# Changing an antibody Fv against an SCP2 domain-containing protein

The target is an SCP2 domain-containing protein from Candidatus Thermoplasmatota.

Target sequence: MQYVREKLEEARRILAERPELAERLRKRPRKALIRVGEEELLLDTATLEELDSGEPDIVLETDEETFWSIVRGELDAGVAYLSGRVRVKASLADKVYFGKVLKTILEEKA

Starting heavy chain (HC) and light chain (LC), each numbered sequentially: VH: EVQLVESGGGLVQPGGSLRLSCAASGFTLSDYDMTWVRQAPGKGLEWVSVILDMGYTYYADSVKGRFTISRHNSKNTLFLQMNSLRAEDTAVYYCARVGFYYEFEVWGQGTTVTVSS VL: DIQMTQSPSSLSASVGDRVTITCRASQSNTKNLNWYQQKPGKAPKLLIFAASTLQTGAPSRFSGSGSGTDFTLTISSLQPEDFATYYCQQLNYDRRYTFGQGTKLEIK

Structure prediction before any mutation:
């Protein structure tokens, strides 16, 4: 999970430069469980800070290869979801809302 | 209690059309990917189609262009519109709810479609 | 096309036997493999999901294992009610689902 934490730090820096995106996250706080391979991390979506415990509202699951393909810009996150390489347990409204924010963050990185 | 009930099967001539329904109870159908699976007499299971919770649709090659999966959220009902029916479409048709691990976790009892002259 | 191949296609065994059924995917692009039991005239029933997780209400004599392209379903001590056909299933990367051809288990 060290690389996931590094990517969260990058995302927090992007949000500091993009207050409209940061405001979108603050308006809809969720607990997201992020699983990559055998490891997991619980995240506060409003701050992008790691949480010690809590019941997740969102579960996102993928393997290491898919994770790296997405963060390297080799695989679109929406395509990964539509092809089943990323599993998401969340309400439909949450999928749409957070999918838009994630797409914007990943595009800034590129 | 979670249930799925298929209906709309019957006898139809080749080239005809039929619409299958799958009524869901005990859960909100649009929160899940929903699928149709068929089984020809004496044969194995064959996946037919899926509609994602987000509304995207996918089809087996054998039915693409002839079958349309859809849902009516206020009726909590899944549909399969079958056009240009062929003898090889004769089967029991099941609807199922797709779980997080892409397992078919809840199945209906099935409805029988017979395509014959 | 991605294929799921089950072995054997049919099997006869005695009550109390240990039975193993295998499922091989033509590609290692699946996230999970699921197992179903189908008795004659009935809808299929989920038995194992995510390769090894027993569905609530399934008998503990059933277990699943494997990863990548090779998966197994094991019945530790065959019972008369286990006469059925067993199917494996997975999602492919193009959102197309596939089933194995089935394994018919007959009781001697």
């Amino acid at each position: 999970m060290q690389y996931v934490r590094e990517k969260l730090e990058e995302a927090r820096r992007i949000l500091a430069e993009r207050p409209e995106l940061a405001e979108r996250l603050r308006k809809r706080p969720r607990k997201a469980l992020i699983r990559v391979g055998e490891e997991e991390l619980l995240l506060d979506t409003a701050t992008l800070e790691e949480l010690d415990s809590g019941e997740p509202d969102i579960v996102l699951e993928t393997d290491e290869e898919t994770f790296w393909s997405i963060v390297r810009g080799e695989l679109d996150a929406g395509v990964a979801y539509l092809s089943g390489r990323v599993r998401v347990k969340a309400s439909l409204a949450d999928k749409v809302y957070f999918g838009k924010v994630l797409k914007t963050i990943l595009e800034e990185k590129a | 209690e979670v249930q799925l009930v298929e209906s709309g099967g019957g006898l139809v001539q080749p080239g005809g059309s039929l619409r299958l329904s799958c009524a869901a109870s005990g859960f909100t159908l649009s929160d899940y990917d929903m699928t149709w699976v068929r089984q020809a007499p004496g044969k194995g299971l064959e996946w037919v189609s899926v509609i994602l919770d987000m509304g995207y649709t996918y089809y087996a090659d054998s039915v693409k262009g002839r079958f349309t999966i859809s849902r009516h959220n206020s009726k909590n009902t899944l549909f399969l519109q079958m056009n240009s029916l062929r003898a090889e479409d004769t089967a029991v048709y099941y609807c199922a709810r797709v779980g997080f691990y892409y397992e078919f976790e809840v199945w209906g009892q099935g409805t029988t479609v017979t395509v014959s002259s | 096309d991605i294929q799921m191949t089950q072995s054997p296609s049919s099997l006869s065994a005695s009550v109390g036997d240990r039975v193993t059924i295998t499922c091989r995917a033509s590609q290692s692009n699946t996230k999970n493999l699921n197992w179903y039991q189908q008795k004659p005239g009935k809808a299929p029933k989920l038995l194992i999901f995510a390769a090894s997780t027993l569905q609530t209400g399934a008998p503990s004599r059933f277990s699943g294992s494997g990863s990548g392209t090779d998966f197994t379903l094991t019945i530790s001590s065959l019972q008369p009610e286990d006469f059925a056909t067993y199917y494996c299933q997975q999602l492919n990367y193009d959102r197309r689902y596939t089933f194995g051809q089935g394994t018919k288990l007959e009781i001697k």

The structures and binding effects that follow, however plausible, are computed predictions and have not been measured.

## HC M54L + LC T30W + LC K31N + LC N92F

Might these four changes together be expected to weaken binding? No; the variant should bind better, and it becomes the parent sequence.

LC Thr30 and Lys31 have no steady contact with the target. In their place, Trp30 spreads its ring over target Glu61, Thr62, Asp63, Arg85, Val86 and Arg87, while Asn31 hydrogen-bonds to the backbone of target Gly84. HC Tyr101 also gains contact with target Arg87, and HC Tyr102 a hydrogen bond to the target's Val86 backbone.

HC Leu54 touches target Tyr81 and Leu92 as methionine does, and LC Phe92 finds no steady partner. The LC changes at 30 and 31 thus seem the likeliest contributors, though neither is tested alone.

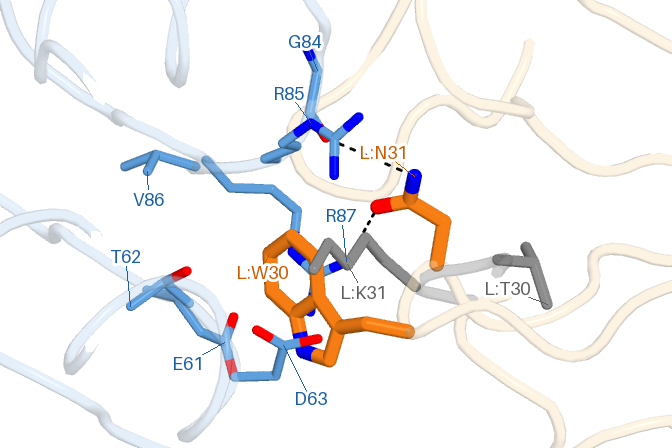
LC T30W + K31N beside target Glu61 to Asp63 and Gly84 to Arg87, with the old binder laid onto the new pose, old side chains gray, new ones orange and target residues blue. These views use one predicted model apiece and draw its polar contacts as dashes; some don't hold up in repeat predictions, and the text doesn't count them.

## HC F100W

Does HC F100W favor or disfavor binding? It is predicted to disfavor it, so phenylalanine stays.

HC Phe100 lies across the target's strands, against Val59, Glu61, Arg87, Val88 and Lys89. Tryptophan keeps all but Glu61, and HC Tyr102 loses its bond to target Val86. The larger ring may fit awkwardly enough to disturb its own loop.

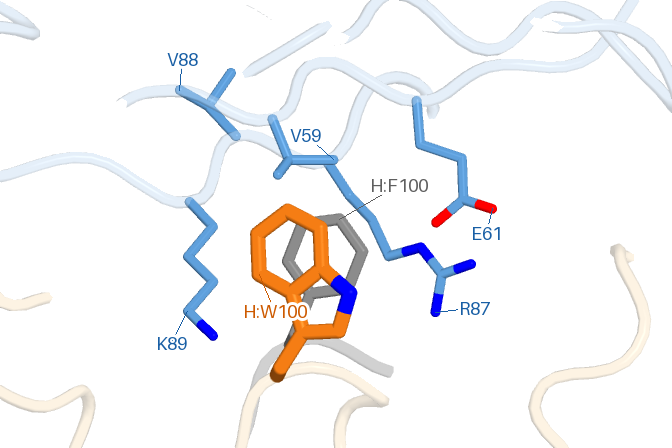
HC F100W beside target Val59, Glu61 and Arg87 to Lys89.

## HC F100D

How would HC F100D change the interaction? It is expected to weaken it greatly, and is dropped.

Aspartate forms a salt bridge with target Lys89, and its backbone hydrogen-bonds to target Arg87. However, contact with target Val59, Glu61 and Val88 disappears and the binder shifts. A charge pair apparently cannot repay the loss of the ring's broad packing.

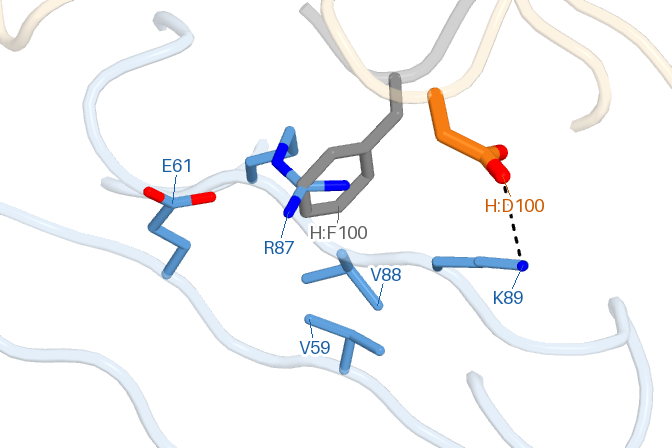
HC F100D with target Val59, Glu61 and Arg87 to Lys89.

## LC N31R

Does the LC N31R variant hold onto the target as well as the parent sequence? No, its predicted hold is far weaker, and asparagine stays.

Arginine gives up the bond to the target's Gly84 backbone and only grazes target Gly37 and Glu61. HC Tyr101, HC Tyr102 and LC Trp30 each lose a contact too, suggesting that the long, charged side chain unsettles the surrounding patch.

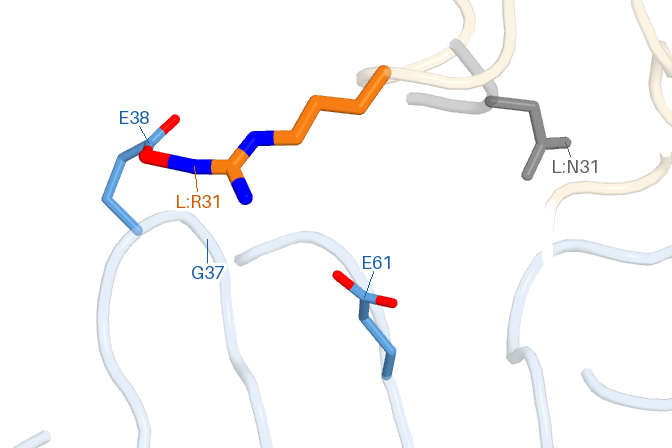
LC N31R near target Gly37, Glu38 and Glu61, with the old binder laid onto the new pose.

## HC Y101N

Does binding survive HC Y101N intact? No, it is predicted to weaken, so tyrosine is kept.

HC Tyr101 rests against target Arg87, whereas asparagine hydrogen-bonds to it. Meanwhile, HC Tyr102 and LC Trp30 lose their contacts with target Val86. Aromatic rings pair well with arginine's flat, charged end, and that may be worth more here than a hydrogen bond.

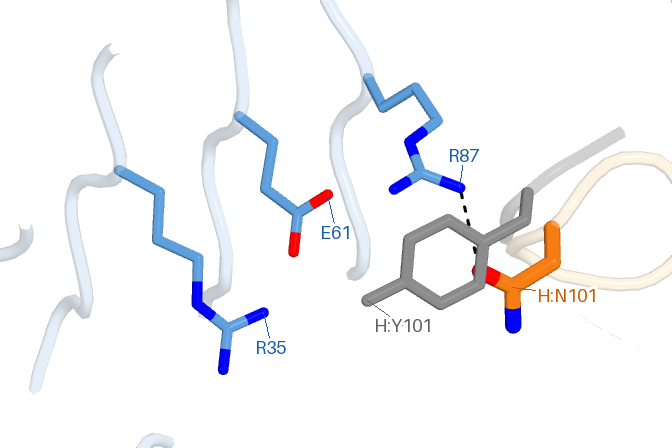
HC Y101N beside target Arg35, Glu61 and Arg87.

## HC L54Q + HC F100Y + LC D94L + LC R95E

Might this combination be expected to bind more poorly? Yes, far poorer binding is expected, and none of it is kept.

The variant cannot be placed reliably on the target. In the parent sequence, HC Leu54 and Phe100 supply packing, LC Asp94 bonds backbone to backbone with target Ser83, and LC Arg95 bonds to the backbone of target Tyr81 and Leu82. Glutamate cannot donate hydrogen bonds as arginine does, but no single change can be blamed.

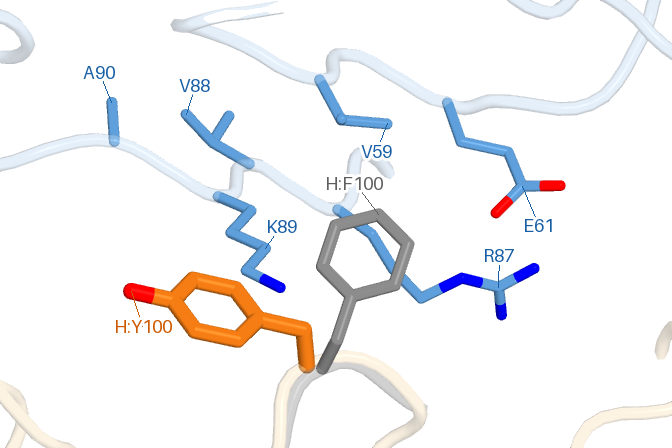
HC F100Y near target Val59, Glu61 and Arg87 to Ala90, with the variant laid onto the earlier pose.

## HC Y102G

Is HC Y102G favorable or unfavorable for binding? It is predicted to be strongly unfavorable, and is discarded.

HC Tyr102 leans on target Arg87 and hydrogen-bonds to the target's Val86 backbone. With glycine, no dependable arrangement emerges. Removing the side chain probably costs packing and may also loosen the loop that carries HC Phe100.

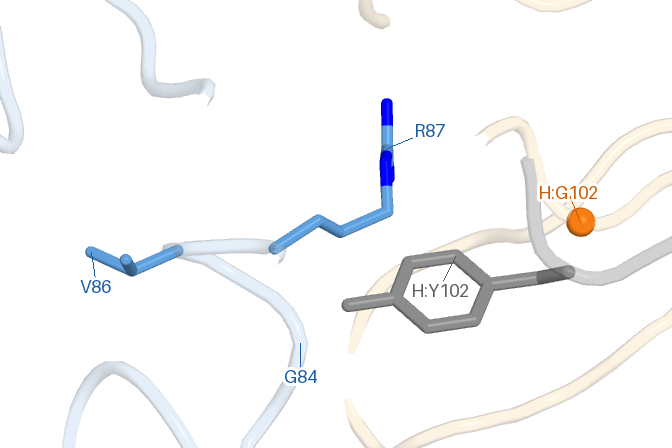
HC Y102G beside target Gly84, Val86 and Arg87.

## HC D53Q

What would HC D53Q do to the interaction? It should strengthen it, and the change joins the parent sequence.

HC Asp53 makes a salt bridge with target Lys95 and a hydrogen bond to target Tyr81. Glutamine gives up both, yet still lies against Lys95, hydrogen-bonds to it and reaches the backbone of target Ala90. LC Trp30 loses touch with target Val86. Glutamine's extra length, with an amide that both donates and accepts hydrogen bonds, plausibly suits this spot better than a negative charge.

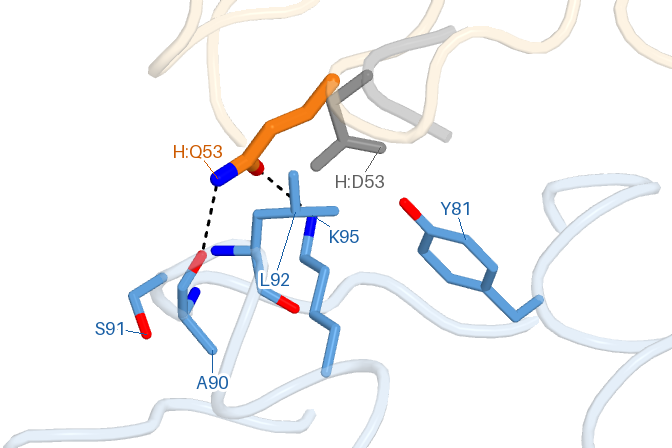
HC D53Q among target Tyr81, Ala90, Ser91, Leu92 and Lys95.

## HC F100D alongside HC Gln53

With HC Gln53 in place, does the HC F100D variant hold on as well as the parent sequence? No, it is predicted to hold far less well, and is dropped.

The ring that covers the target's strands is gone, and this time the complex has no trustworthy geometry. The gain at HC position 53 evidently does not compensate.

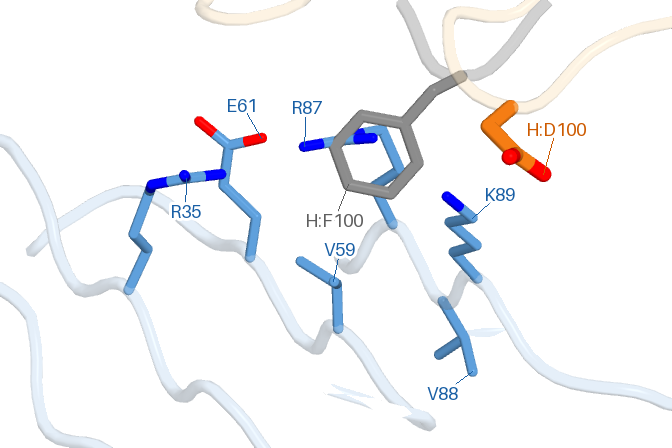
HC F100D near target Arg35, Val59, Glu61 and Arg87 to Lys89.

## HC F100H

Does binding come through HC F100H intact? No, predicted binding falls sharply, and phenylalanine remains.

Histidine keeps a flat ring, but the variant finds no convincing placement. Being smaller and more polar, it may be a poor partner for target Val59 and Val88.

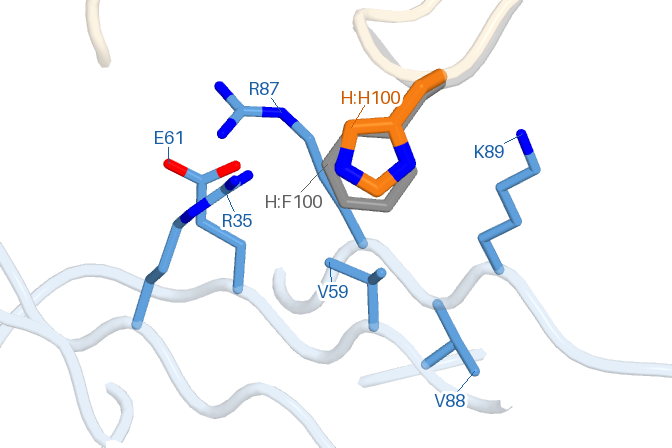
HC F100H laid onto the earlier pose, near target Val59, Glu61 and Arg87 to Lys89.

## HC F100Q

Should we expect poorer binding from HC F100Q? Yes, much poorer binding is expected, so it is set aside.

Again there is no reliable complex to inspect. A flexible, polar amide probably cannot replace a rigid, nonpolar face lying over the target's valines and the hydrocarbon stems of its charged residues.

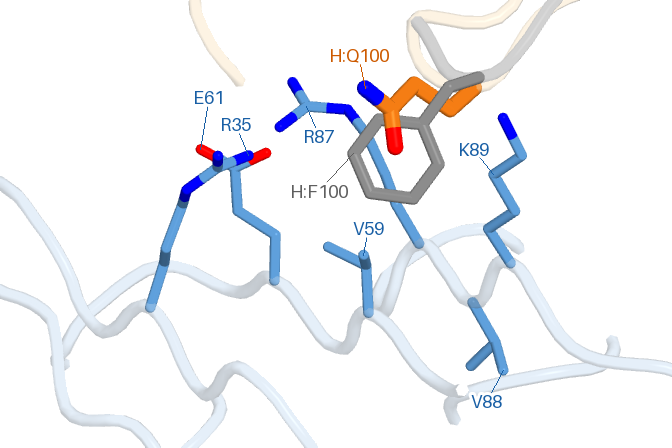
HC F100Q laid onto the earlier pose, beside target Val59, Glu61 and Arg87 to Lys89.

## LC Y93Q

Does LC Y93Q help or hinder binding? It is predicted to do little either way, and the parent sequence stands.

LC Tyr93 sits against target Arg85, while glutamine merely brushes target Ser83. That ring contact seems to contribute little in this setting, so an aromatic residue at an interface need not be an anchor.

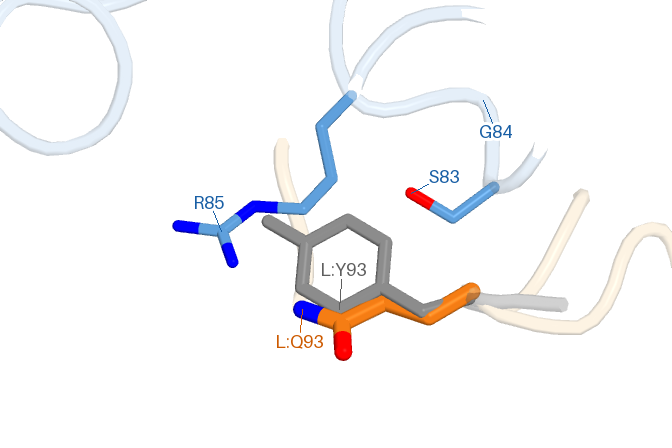
LC Y93Q beside target Ser83, Gly84 and Arg85.

## HC Y102L

How would HC Y102L alter the interaction? It is expected to weaken it, so tyrosine stays.

HC Tyr102 now bonds to the backbone of target Gly84 and Val86 and presses against target Gly84 and Arg87. Leucine only skims the latter pair, and LC Trp30 loses target Thr62. The penalty is milder than for glycine in an earlier parent sequence, which hints that bulk helps but cannot replace tyrosine's shape and bonding.

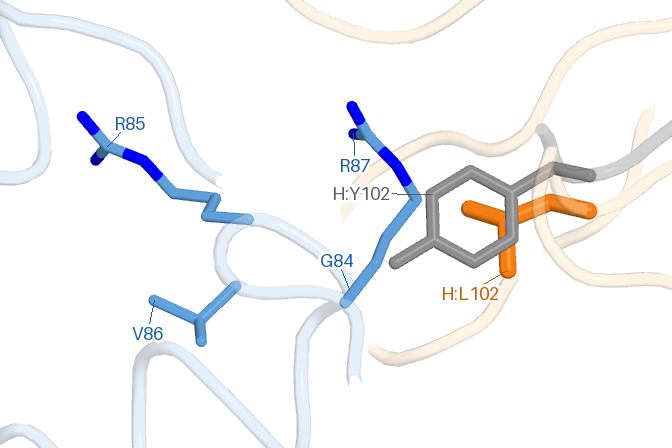
HC Y102L beside target Gly84 to Arg87.

## LC D94P

Does the LC D94P variant hold onto the target as well as before? Yes, and it is predicted to hold even better, so it becomes the parent sequence.

The backbone bond between LC Asp94 and target Ser83 disappears, and proline hardly meets target Leu82. The gains lie elsewhere: LC Asn29 and Asn32 bond to the backbone of target Ser83 and Gly84, respectively, and HC Tyr58 replaces HC Tyr56 against target Leu82. HC Leu54 loses target Tyr81, and HC Tyr102 its bond to target Gly84. Proline restricts the backbone, so it may work by shaping its loop and repositioning its neighbors.

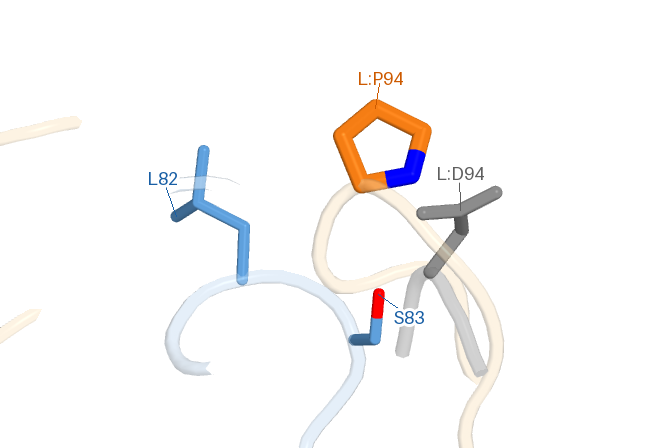
LC D94P beside target Leu82 and Ser83.

## HC F100L + HC Y102F + LC N29D + LC R95S

Does binding survive these four changes intact? No, it is predicted to weaken severely, and all are discarded.

No credible placement is found. Each replaced residue has a role: HC Phe100 covers the strands, while HC Tyr102, LC Asn29 and LC Arg95 bond to the target backbone at Val86, Ser83 and Tyr81, respectively. Their shares in the loss cannot be separated.

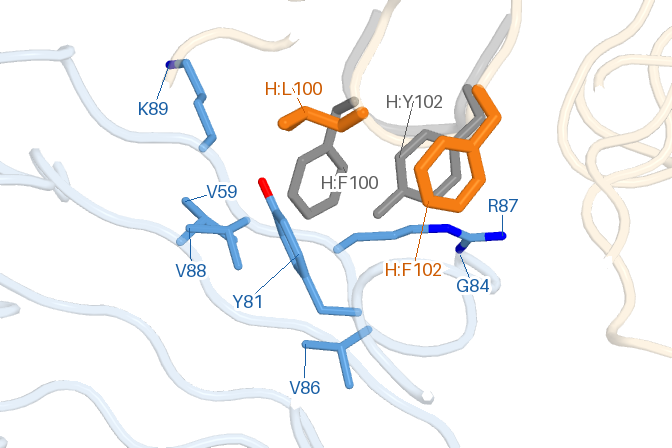
HC F100L + Y102F laid onto the earlier pose, near target Val59, Tyr81, Gly84 and Val86 to Lys89.

## HC D31Y

Might HC D31Y be expected to impair binding? Yes, a large loss is expected, and aspartate is retained.

HC Asp31 nestles against target Ser91 and hydrogen-bonds to the backbone of target Leu92. Tyrosine makes no lasting contact, although HC Gln53 now touches target Leu92. A short carboxylate suits the exposed backbone amides where a helix begins, which may explain the preference.

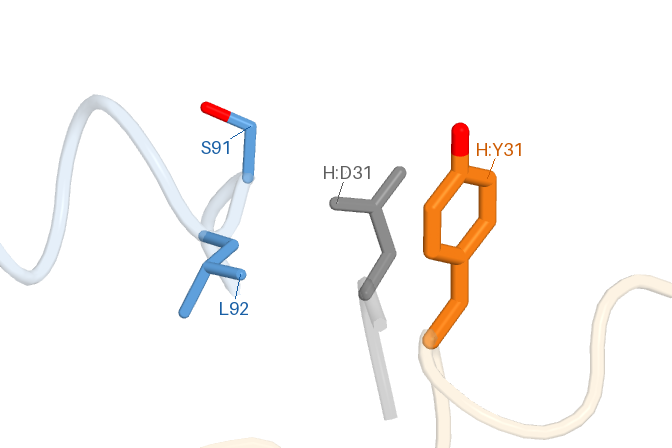
HC D31Y beside target Ser91 and Leu92.

## HC Y58R

Does HC Y58R favor or disfavor binding? It is predicted to disfavor it heavily, so tyrosine stays.

HC Tyr58 lies against target Leu82, which arginine scarcely contacts. LC Asn31 also loses a hydrogen bond to target Arg87, and LC Leu91 its contact with target Ser83. A charged group is probably a poor substitute for a ring against leucine.

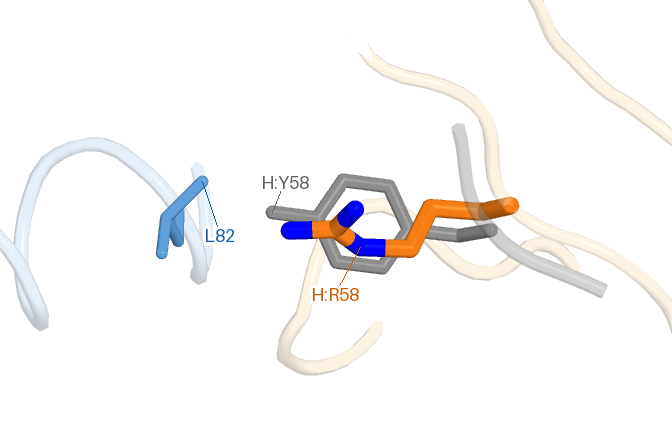
HC Y58R beside target Leu82.

## LC F92Y

How would LC F92Y change the interaction? It is predicted to leave it about the same, and phenylalanine is kept.

Either ring only grazes target Leu82 and Ser83, and the added hydroxyl appears to find no partner on the target.

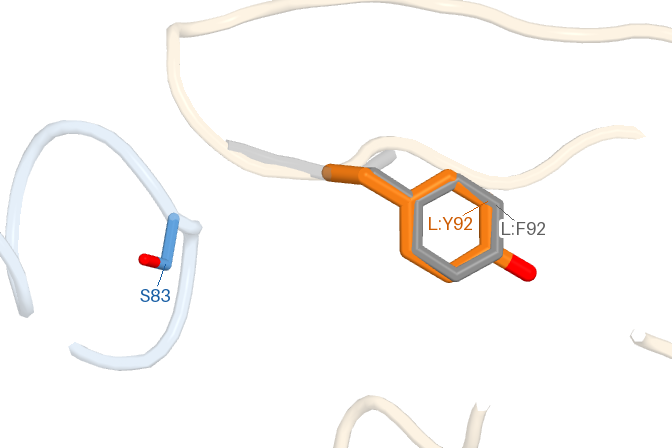
LC F92Y beside target Ser83.

## The resulting design

The best design overall is the one reached at the LC D94P step. It carries HC M54L + D53Q and LC T30W + K31N + N92F + D94P. It is predicted to bind far better than the starting design, and its interface is modeled with confidence.

Its sequence: VH: EVQLVESGGGLVQPGGSLRLSCAASGFTLSDYDMTWVRQAPGKGLEWVSVILQLGYTYYADSVKGRFTISRHNSKNTLFLQMNSLRAEDTAVYYCARVGFYYEFEVWGQGTTVTVSS VL: DIQMTQSPSSLSASVGDRVTITCRASQSNWNNLNWYQQKPGKAPKLLIFAASTLQTGAPSRFSGSGSGTDFTLTISSLQPEDFATYYCQQLFYPRRYTFGQGTKLEIK

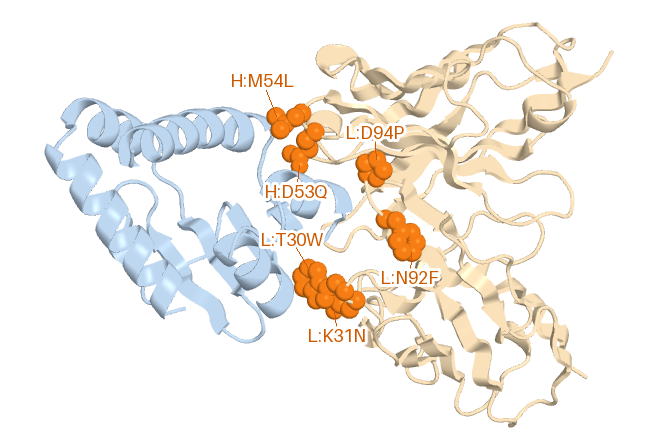
The whole final complex, with the target pale blue, the binder pale orange and side chains that differ from the start as orange spheres.

## What does this target want from a binder?

The predictions favor aromatic cover for the target's strands around Glu61 and Arg87. HC Phe100 is the clearest case, outperforming a larger ring, a polar ring, an amide and an acid. Tyrosine is preferred at HC 101 and 102, and also at HC 58, against target Leu82. LC Trp30 extends the cover, though its own contribution is not isolated.

They also favor polar side chains that reach the target's backbone: HC Asp31 and Gln53, and, judging from contacts, LC Asn29, Asn32 and Arg95. LC 31 prefers asparagine, which ends up bonded to target Arg87. Proline at LC 94 appears to help through loop shape. LC 92 tolerates tyrosine, and LC 93 tolerates glutamine before that proline arrives, although Tyr93 finally sits against target Val79, Leu82 and Ser83.

The predictions argue against trading the key HC rings for charges or small side chains, even when a salt bridge or hydrogen bond results, and against bulky replacements at position 31 of either binder chain.